# Side-chain replacements in a minibinder against an IS3/IS911 family transposase

The target was a transposase IS3/IS911 family protein from Bacillota.

Target sequence: MRIKGVRKNLTLEDRVEVVKHYLEISRDYSETAIKFEVSYQQVYQWVQKYNKFGVDGLIDRRGKRKAEDELTEVEKLKLNIKLLEAKNRRIELENAFLKKLNELEGV

Starting binder sequence: SNPSSDGGRAEIILIARLAIAAIVFQDLMKEIEKDEEDPEEKEEDLEIVKNINKDFVKALESQ

The predicted pose of the binder on its target:
Amino acid sequence: MRIKGVRKNLTLEDRVEVVKHYLEISRDYSETAIKFEVSYQQVYQWVQKYNKFGVDGLIDRRGKRKAEDELTEVEKLKLNIKLLEAKNRRIELENAFLKKLNELEGV
Amino acid sequence: SNPSSDGGRAEIILIARLAIAAIVFQDLMKEIEKDEEDPEEKEEDLEIVKNINKDFVKALESQ
Repeated sequence: MRIKGVRKNLTLEDRVEVVKHYLEISRDYSETAIKFEVSYQQVYQWVQKYNKFGVDGLIDRRGKRKAEDELTEVEKLKLNIKLLEAKNRRIELENAFLKKLNELEGV
Repeated sequence: SNPSSDGGRAEIILIARLAIAAIVFQDLMKEIEKDEEDPEEKEEDLEIVKNINKDFVKALESQ
């Protein structure tokens, strides 16, 4: 549960949850930004960096990285798997929908 | 077709596509409820499908 009224110390895990919601549920930057009380620009940039670099793109390398530097490679790998599974789950269900739609509409 | 008063053909086609999409999403939701054993995974998949349906309906209505 996030601390109400204090949103500026987002952890890597917080950023992962934002990207997961976008990839799996919303596919809407504005809805995701409102839900997690962050800016549209932050969601957009995190999703773009995740798409290019995986979880490593979500690690804050320019500011203080103390907690994020303590992650092992195994912990980073688990986060990457979590996001890949979420993305794949959404895509699989989209594909199932489209296959059924094509069968029902026919030729 | 006349967009002011005789958009009926396009509207009828849209309504038919929305009805077909609703049937497909209900069928998919029933499959998930029947086939998945883990209650937590089931609930997550049902939420995903509901959002897929929401997005698809919005896309159809914006055509």

All structures and changes in binding described here were computed predictions, not laboratory measurements.

## V24D, E47L and I48M

Replacing V24, E47 and I48 of the binder with aspartate, leucine and methionine sharply decreased predicted affinity relative to the starting design, which served as the reference. On the binder's first helix, V24 had rested against target F97, K100 and L101. On the second, E47 had met target I25, and I48 had met target E24, R90 and L93. The candidate could not be placed reliably on the target. Burying a carboxylate among nonpolar groups is costly, which makes V24D a plausible cause, although it was not tested alone.

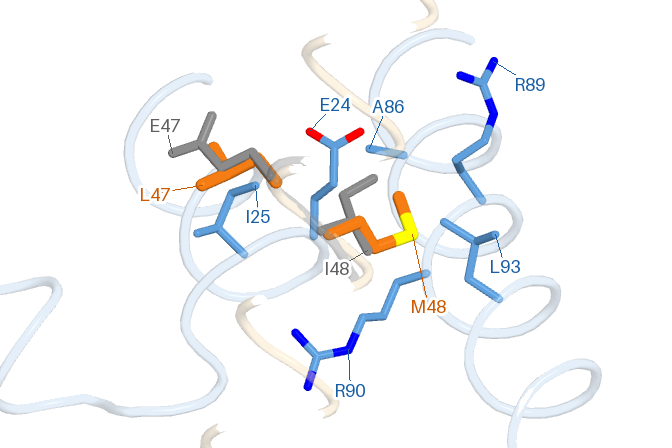
Binder I48M and E47L, overlaid on the reference pose near target E24, I25, R90 and L93, with old side chains gray, new ones orange and target residues blue. These views use one predicted model apiece and draw its polar contacts as dashes; only those that persist from model to model count as bonds in the text.

## F25S, E47D and D55E

The combination of F25S, E47D and D55E was predicted to be strongly deleterious. In the reference, binder F25 grazed target F97, E47 lay against target I25, and D55 formed a salt bridge with target R90. Both acidic replacements kept their charge but changed their reach, while serine removed an aromatic ring. No dependable binding geometry emerged to show which change mattered.

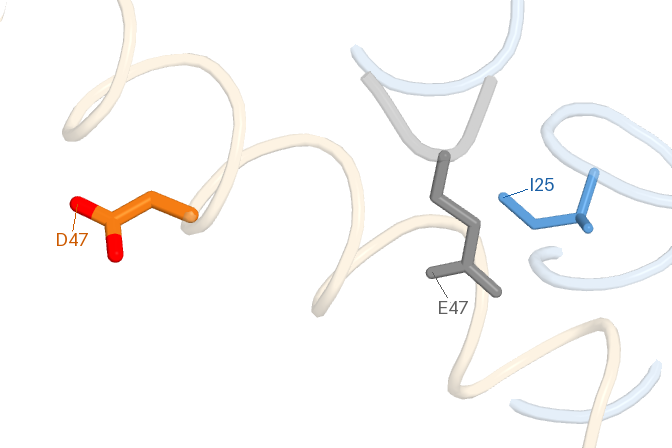
Binder E47D beside target I25, with the candidate superposed on the reference pose.

## L28K and I48A

Predicted affinity fell steeply with L28K and I48A. Binder L28 had leaned on target F97, and I48 had fitted against target E24, R90 and L93. The candidate's position was uncertain, but adding a charge on one helix and shortening a branched side chain on the other probably weakened nonpolar packing.

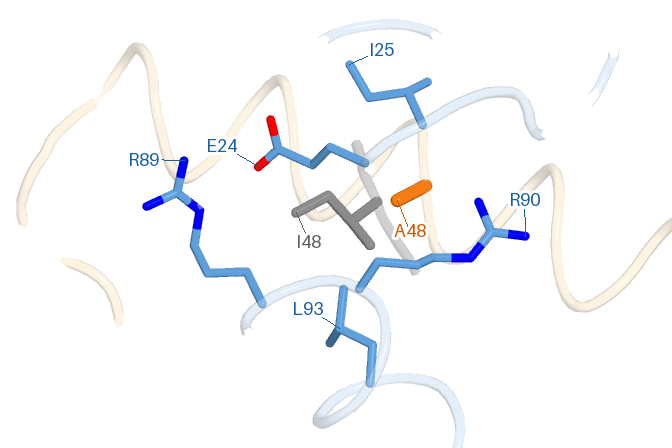
Binder I48A among target E24, I25, R89, R90 and L93.

## E31Y and D55E

Together, E31Y and D55E were predicted to destabilize the complex greatly. Binder E31 had formed a salt bridge with target K100, whereas tyrosine found no lasting partner. Binder E55 preserved the bridge to target R90, but the longer side chain also brought its charge near target E94. The lost ion pair, the new repulsion or both could explain the result.

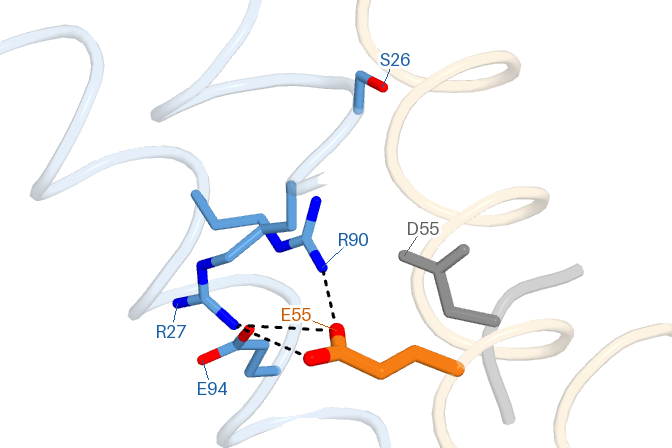
Binder D55E with target S26, R27, R90 and E94.

## F25W, L28K and D55E

The predicted effect of F25W, L28K and D55E was strongly negative. Binder L28 and, marginally, F25 had touched target F97, while D55 had paired with target R90. The new contacts could not be established. A bulkier ring and a charged lysine may have fitted poorly around target F97, though the longer acid could also have contributed.

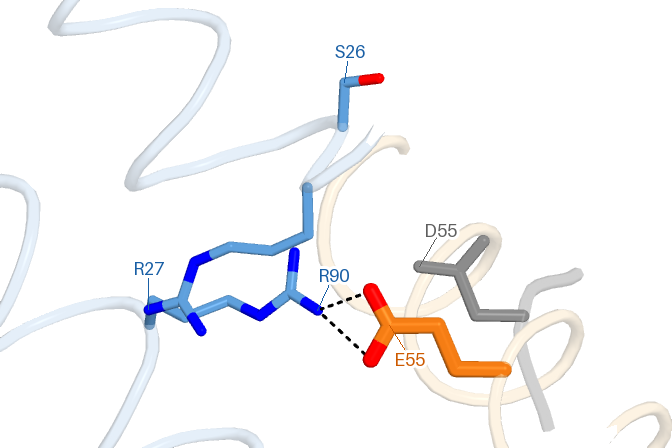
Binder D55E near target S26, R27 and R90.

## I20L, E31L and E41M

A large decrease in predicted affinity followed I20L, E31L and E41M. Binder L20 kept isoleucine's contacts with target L104 and E105, and position 41 had no persistent target contact before or after. Binder L31, however, only brushed target K100, where glutamate had made a salt bridge. As with E31Y, losing that bridge was a likely contributor.

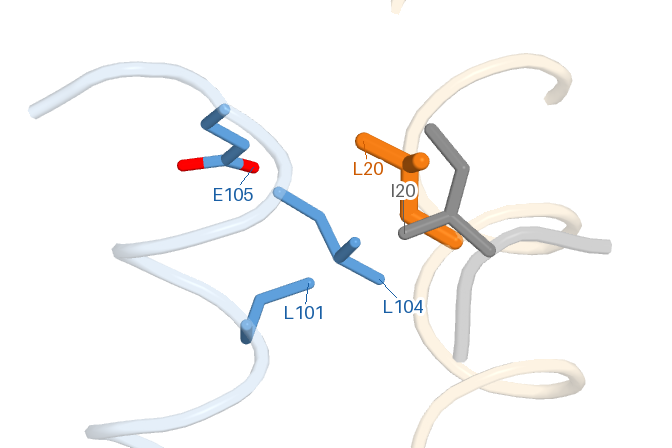
Binder I20L beside target L101, L104 and E105.

## L28G and V49A

L28G with V49A was predicted to be highly deleterious. Binder L28 had covered part of target F97, and V49 had adjoined target L93. The candidate had no well-defined bound arrangement. Both replacements removed nonpolar surface, and glycine may also have loosened the first helix by making its backbone more flexible.

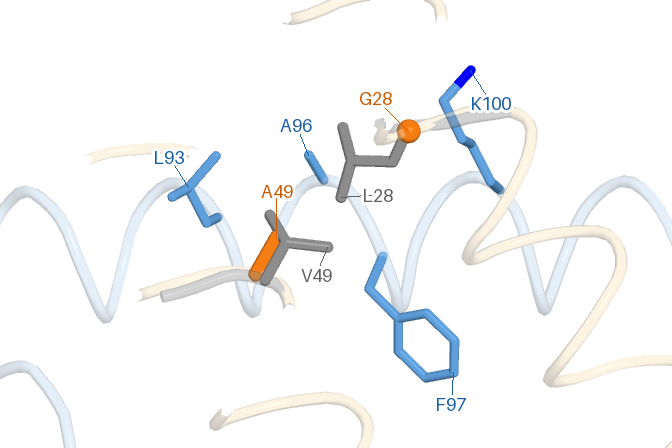
Binder L28G and V49A, overlaid on the reference pose with target L93, A96, F97 and K100.

## L28E and E47G

With L28E and E47G, predicted affinity dropped far below that of the reference. A carboxylate replaced the binder leucine next to target F97, and glycine removed the side chain that had met target I25. No trustworthy placement resulted. Lysine, glycine and glutamate at binder position 28 had now all accompanied large losses, suggesting a need for hydrophobic bulk there.

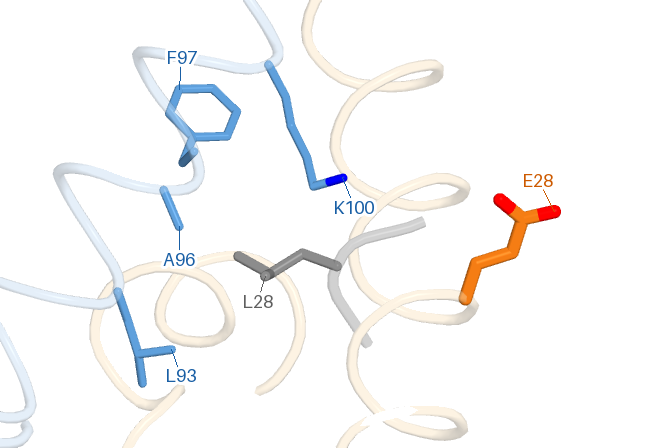
Binder L28E, superposed on the reference pose near target L93, A96, F97 and K100.

## I48V and D55L

The pair I48V and D55L had a negative predicted effect, though a smaller one than the preceding candidates. Binder V48 retained contact with target E24, R90 and L93 and also met I25. Binder L55 gave up the salt bridge and only skimmed target S26 and R90. Target R90 also gained a hydrogen bond from binder N51 and lost its packing with binder I52. Valine's resemblance to isoleucine may have limited the damage, but the source of the loss was unresolved.

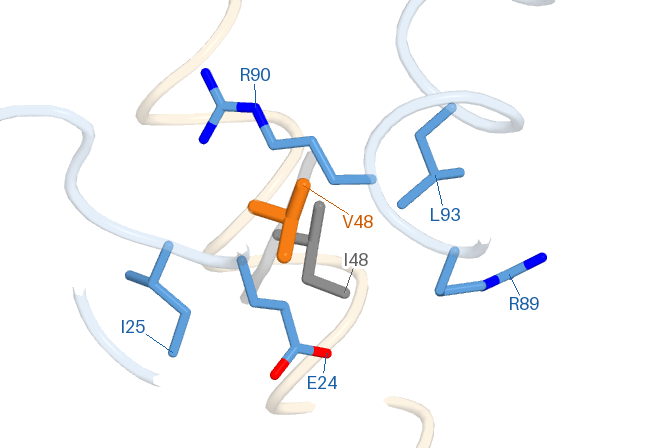
Binder I48V among target E24, I25, R89, R90 and L93.

## V24L and E47R

V24L and E47R were predicted to destabilize the complex markedly. Binder L24 still lay against target F97, K100 and L101, and R47 against target I25. Elsewhere, binder E44 gained a salt bridge with target R89, while binder I20 lost contact with target E105. These modest changes did not readily explain so large a loss, although the bigger leucine may have crowded the interface.

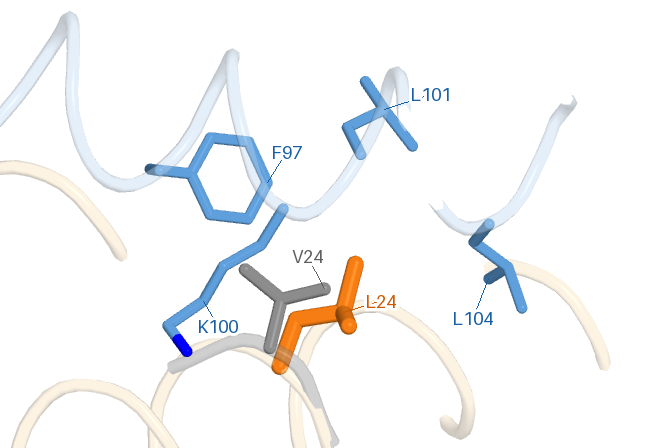
Binder V24L with target F97, K100, L101 and L104.

## V24A, F25K and I48T

Predicted affinity decreased greatly for V24A, F25K and I48T. Binder V24 had sat against target F97, K100 and L101, with F25 at the edge of F97, while I48 had engaged target E24, R90 and L93. Each replacement reduced hydrophobic character, but with the candidate's orientation undetermined, none could be singled out.

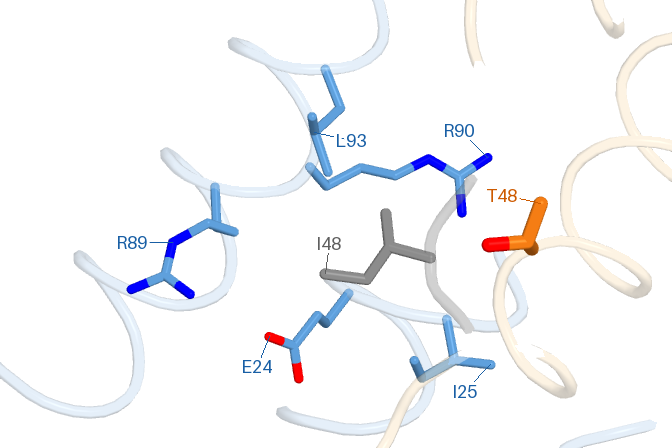
Binder I48T, overlaid on the reference pose near target E24, I25, R90 and L93.

## F25K and S62A

The candidate carrying F25K and S62A also showed a steep fall in predicted affinity, and its placement was unreliable. Binder F25 had made only glancing contact with target F97, and S62 had no regular target partner, so direct contacts explained little. The phenylalanine may instead have supported the binder's own fold.

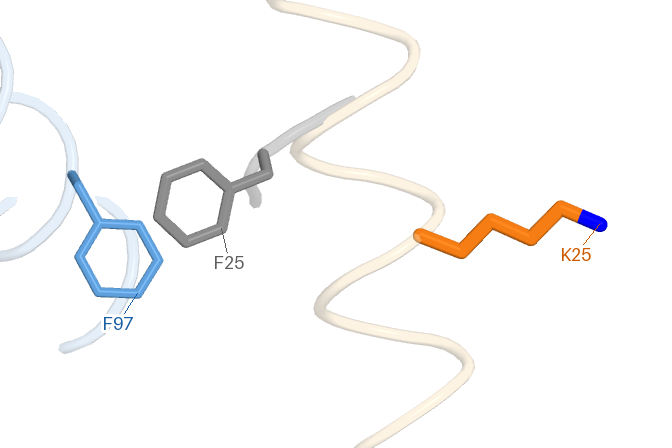
Binder F25K beside target F97, with the candidate superposed on the reference pose.

## I12A and N53H

I12A together with N53H was predicted to be beneficial. Neither binder position made sustained contact with the target before or after replacement, so the contacts did not explain the gain. An indirect effect on the arrangement of the helices was possible. This candidate became the reference, and both replacements were carried forward.

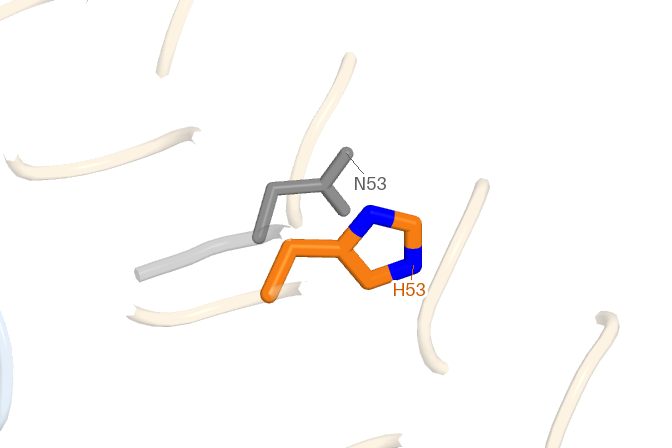
Binder N53H, with no target residue near enough to be drawn.

## E44L and F56E

Against the new reference, E44L and F56E decreased predicted affinity. Binder E44 had been close to the like charge of target E24, and F56 had nestled against target F97 and L101. The candidate adopted a different pose, with L44 on target Q45 and E56 in a salt bridge with target R90. These contacts apparently did not make up for the original arrangement, which the aromatic ring may have helped to anchor.

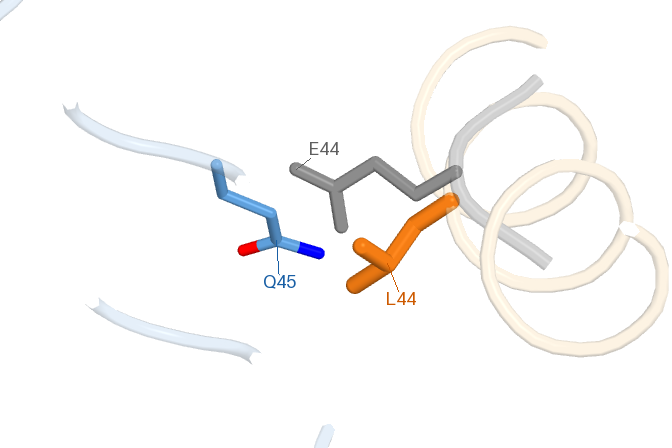
Binder E44L near target Q45, with the reference binder overlaid on the new pose.

## D45S, I48Y and D55S

D45S, I48Y and D55S had a strongly negative predicted effect. Binder S45 lost aspartate's salt bridge to target R89 and its contact with L93. Binder Y48 hydrogen-bonded to target E24 and stayed against E24 and I25, but no longer met R90 or L93. Binder S55 traded the salt bridge for hydrogen bonds to target R90 and the backbone of I25 and S26.

The binder also shifted. Its I20 gained contact with target F97, K100 and L101, while V24 left target L101, L28 left target A96, and D27 lost its salt bridge to target K100. The added hydrogen bonds seemingly could not offset the disturbed packing and lost ion pairs.

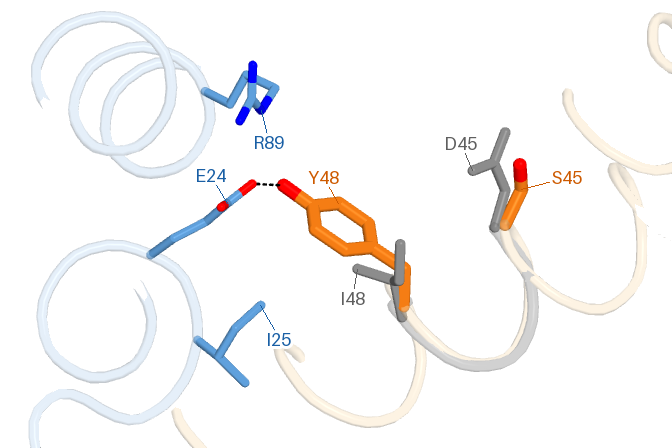
Binder I48Y and D45S near target E24, I25 and R89, with the reference binder overlaid on the new pose.

## V24A, E44I and D55R

Predicted affinity rose with V24A, E44I and D55R. Binder A24 still met target F97, K100 and L101, so a methyl group sufficed for those contacts. Binder I44 touched target E24 and I25 only lightly, but removed a negative charge from beside E24. Binder R55 lay along target R27 and hydrogen-bonded to its backbone, although it now placed a like charge near target R90.

Binder N51 also gained contact with target S26 and hydrogen bonds to target R90 and the I25 backbone, while binder D27 lost its salt bridge to target K100. Relief of acidic repulsion and closer engagement of the target's I25 to R27 segment may have outweighed the lost ion pairs. No replacement was isolated, and all three passed into the new reference.

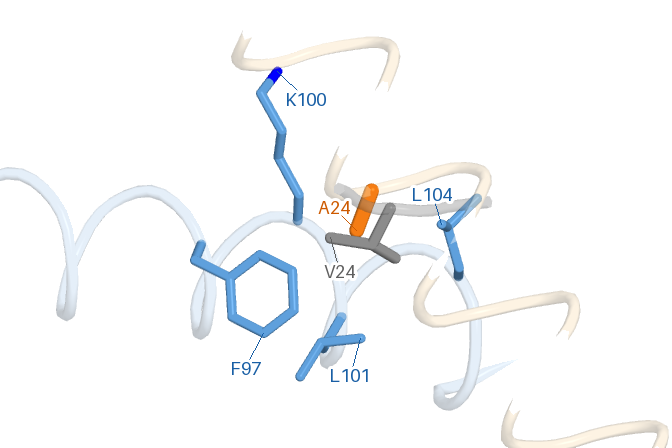
Binder V24A with target F97, K100, L101 and L104.

## A21S and E47S

A21S and E47S were predicted to destabilize the complex severely, leaving the reference unchanged. Binder A21 had just reached target F97 and L101, and E47 had rested on target I25. The candidate's binding geometry remained uncertain. A hydroxyl at the edge of a nonpolar patch, reduced coverage of target I25 or serine's low helix propensity could each have contributed.

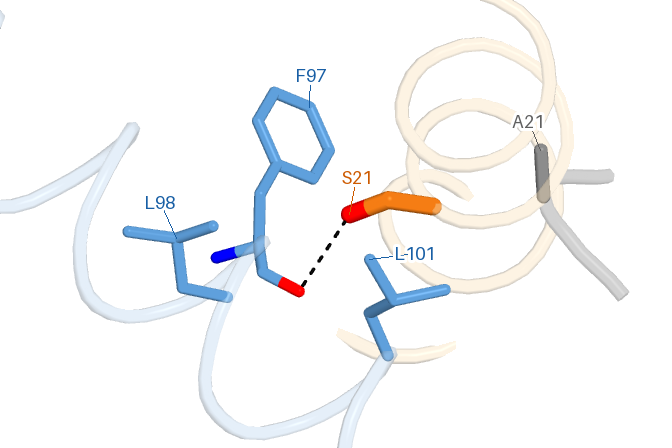
Binder A21S near target F97, L98 and L101.

## The resulting design and what the target favors

The best design combined I12A, V24A, E44I, N53H and D55R. It had higher predicted affinity than the starting binder and a confidently modelled interface.

Final binder sequence: SNPSSDGGRAEAILIARLAIAAIAFQDLMKEIEKDEEDPEEKEIDLEIVKNIHKRFVKALESQ

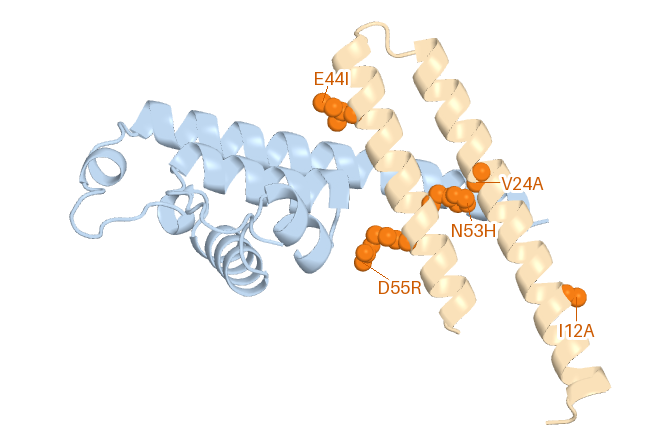
The final complex, with the target pale blue, the binder pale orange and side chains that differ from the start as orange spheres.

The predictions favored a hydrophobic binder face along the target helix spanning R89 to E105. Binder I20 and I23 covered target L104, while A24, L28 and F56 gathered around target F97, and I48, V49 and I52 around target L93. Position 24 appeared to suit a small nonpolar residue, 28 a leucine, 48 a branched aliphatic residue, and 25 and 56 a phenylalanine.

Around that face, the predictions favored keeping acids at binder positions 31 and 45, opposite target K100 and R89, and glutamate at 47 against target I25. The best design also had a neutral residue at 44 near target E24, and hydrogen-bond donors at 51 and 55 that reached the backbone of target I25 and R27.

Disfavored candidates put charge into the hydrophobic face, cut back its larger side chains or removed the acids at binder positions 31 or 45. Because replacements were always made in combination, these preferences for individual positions remain inferences.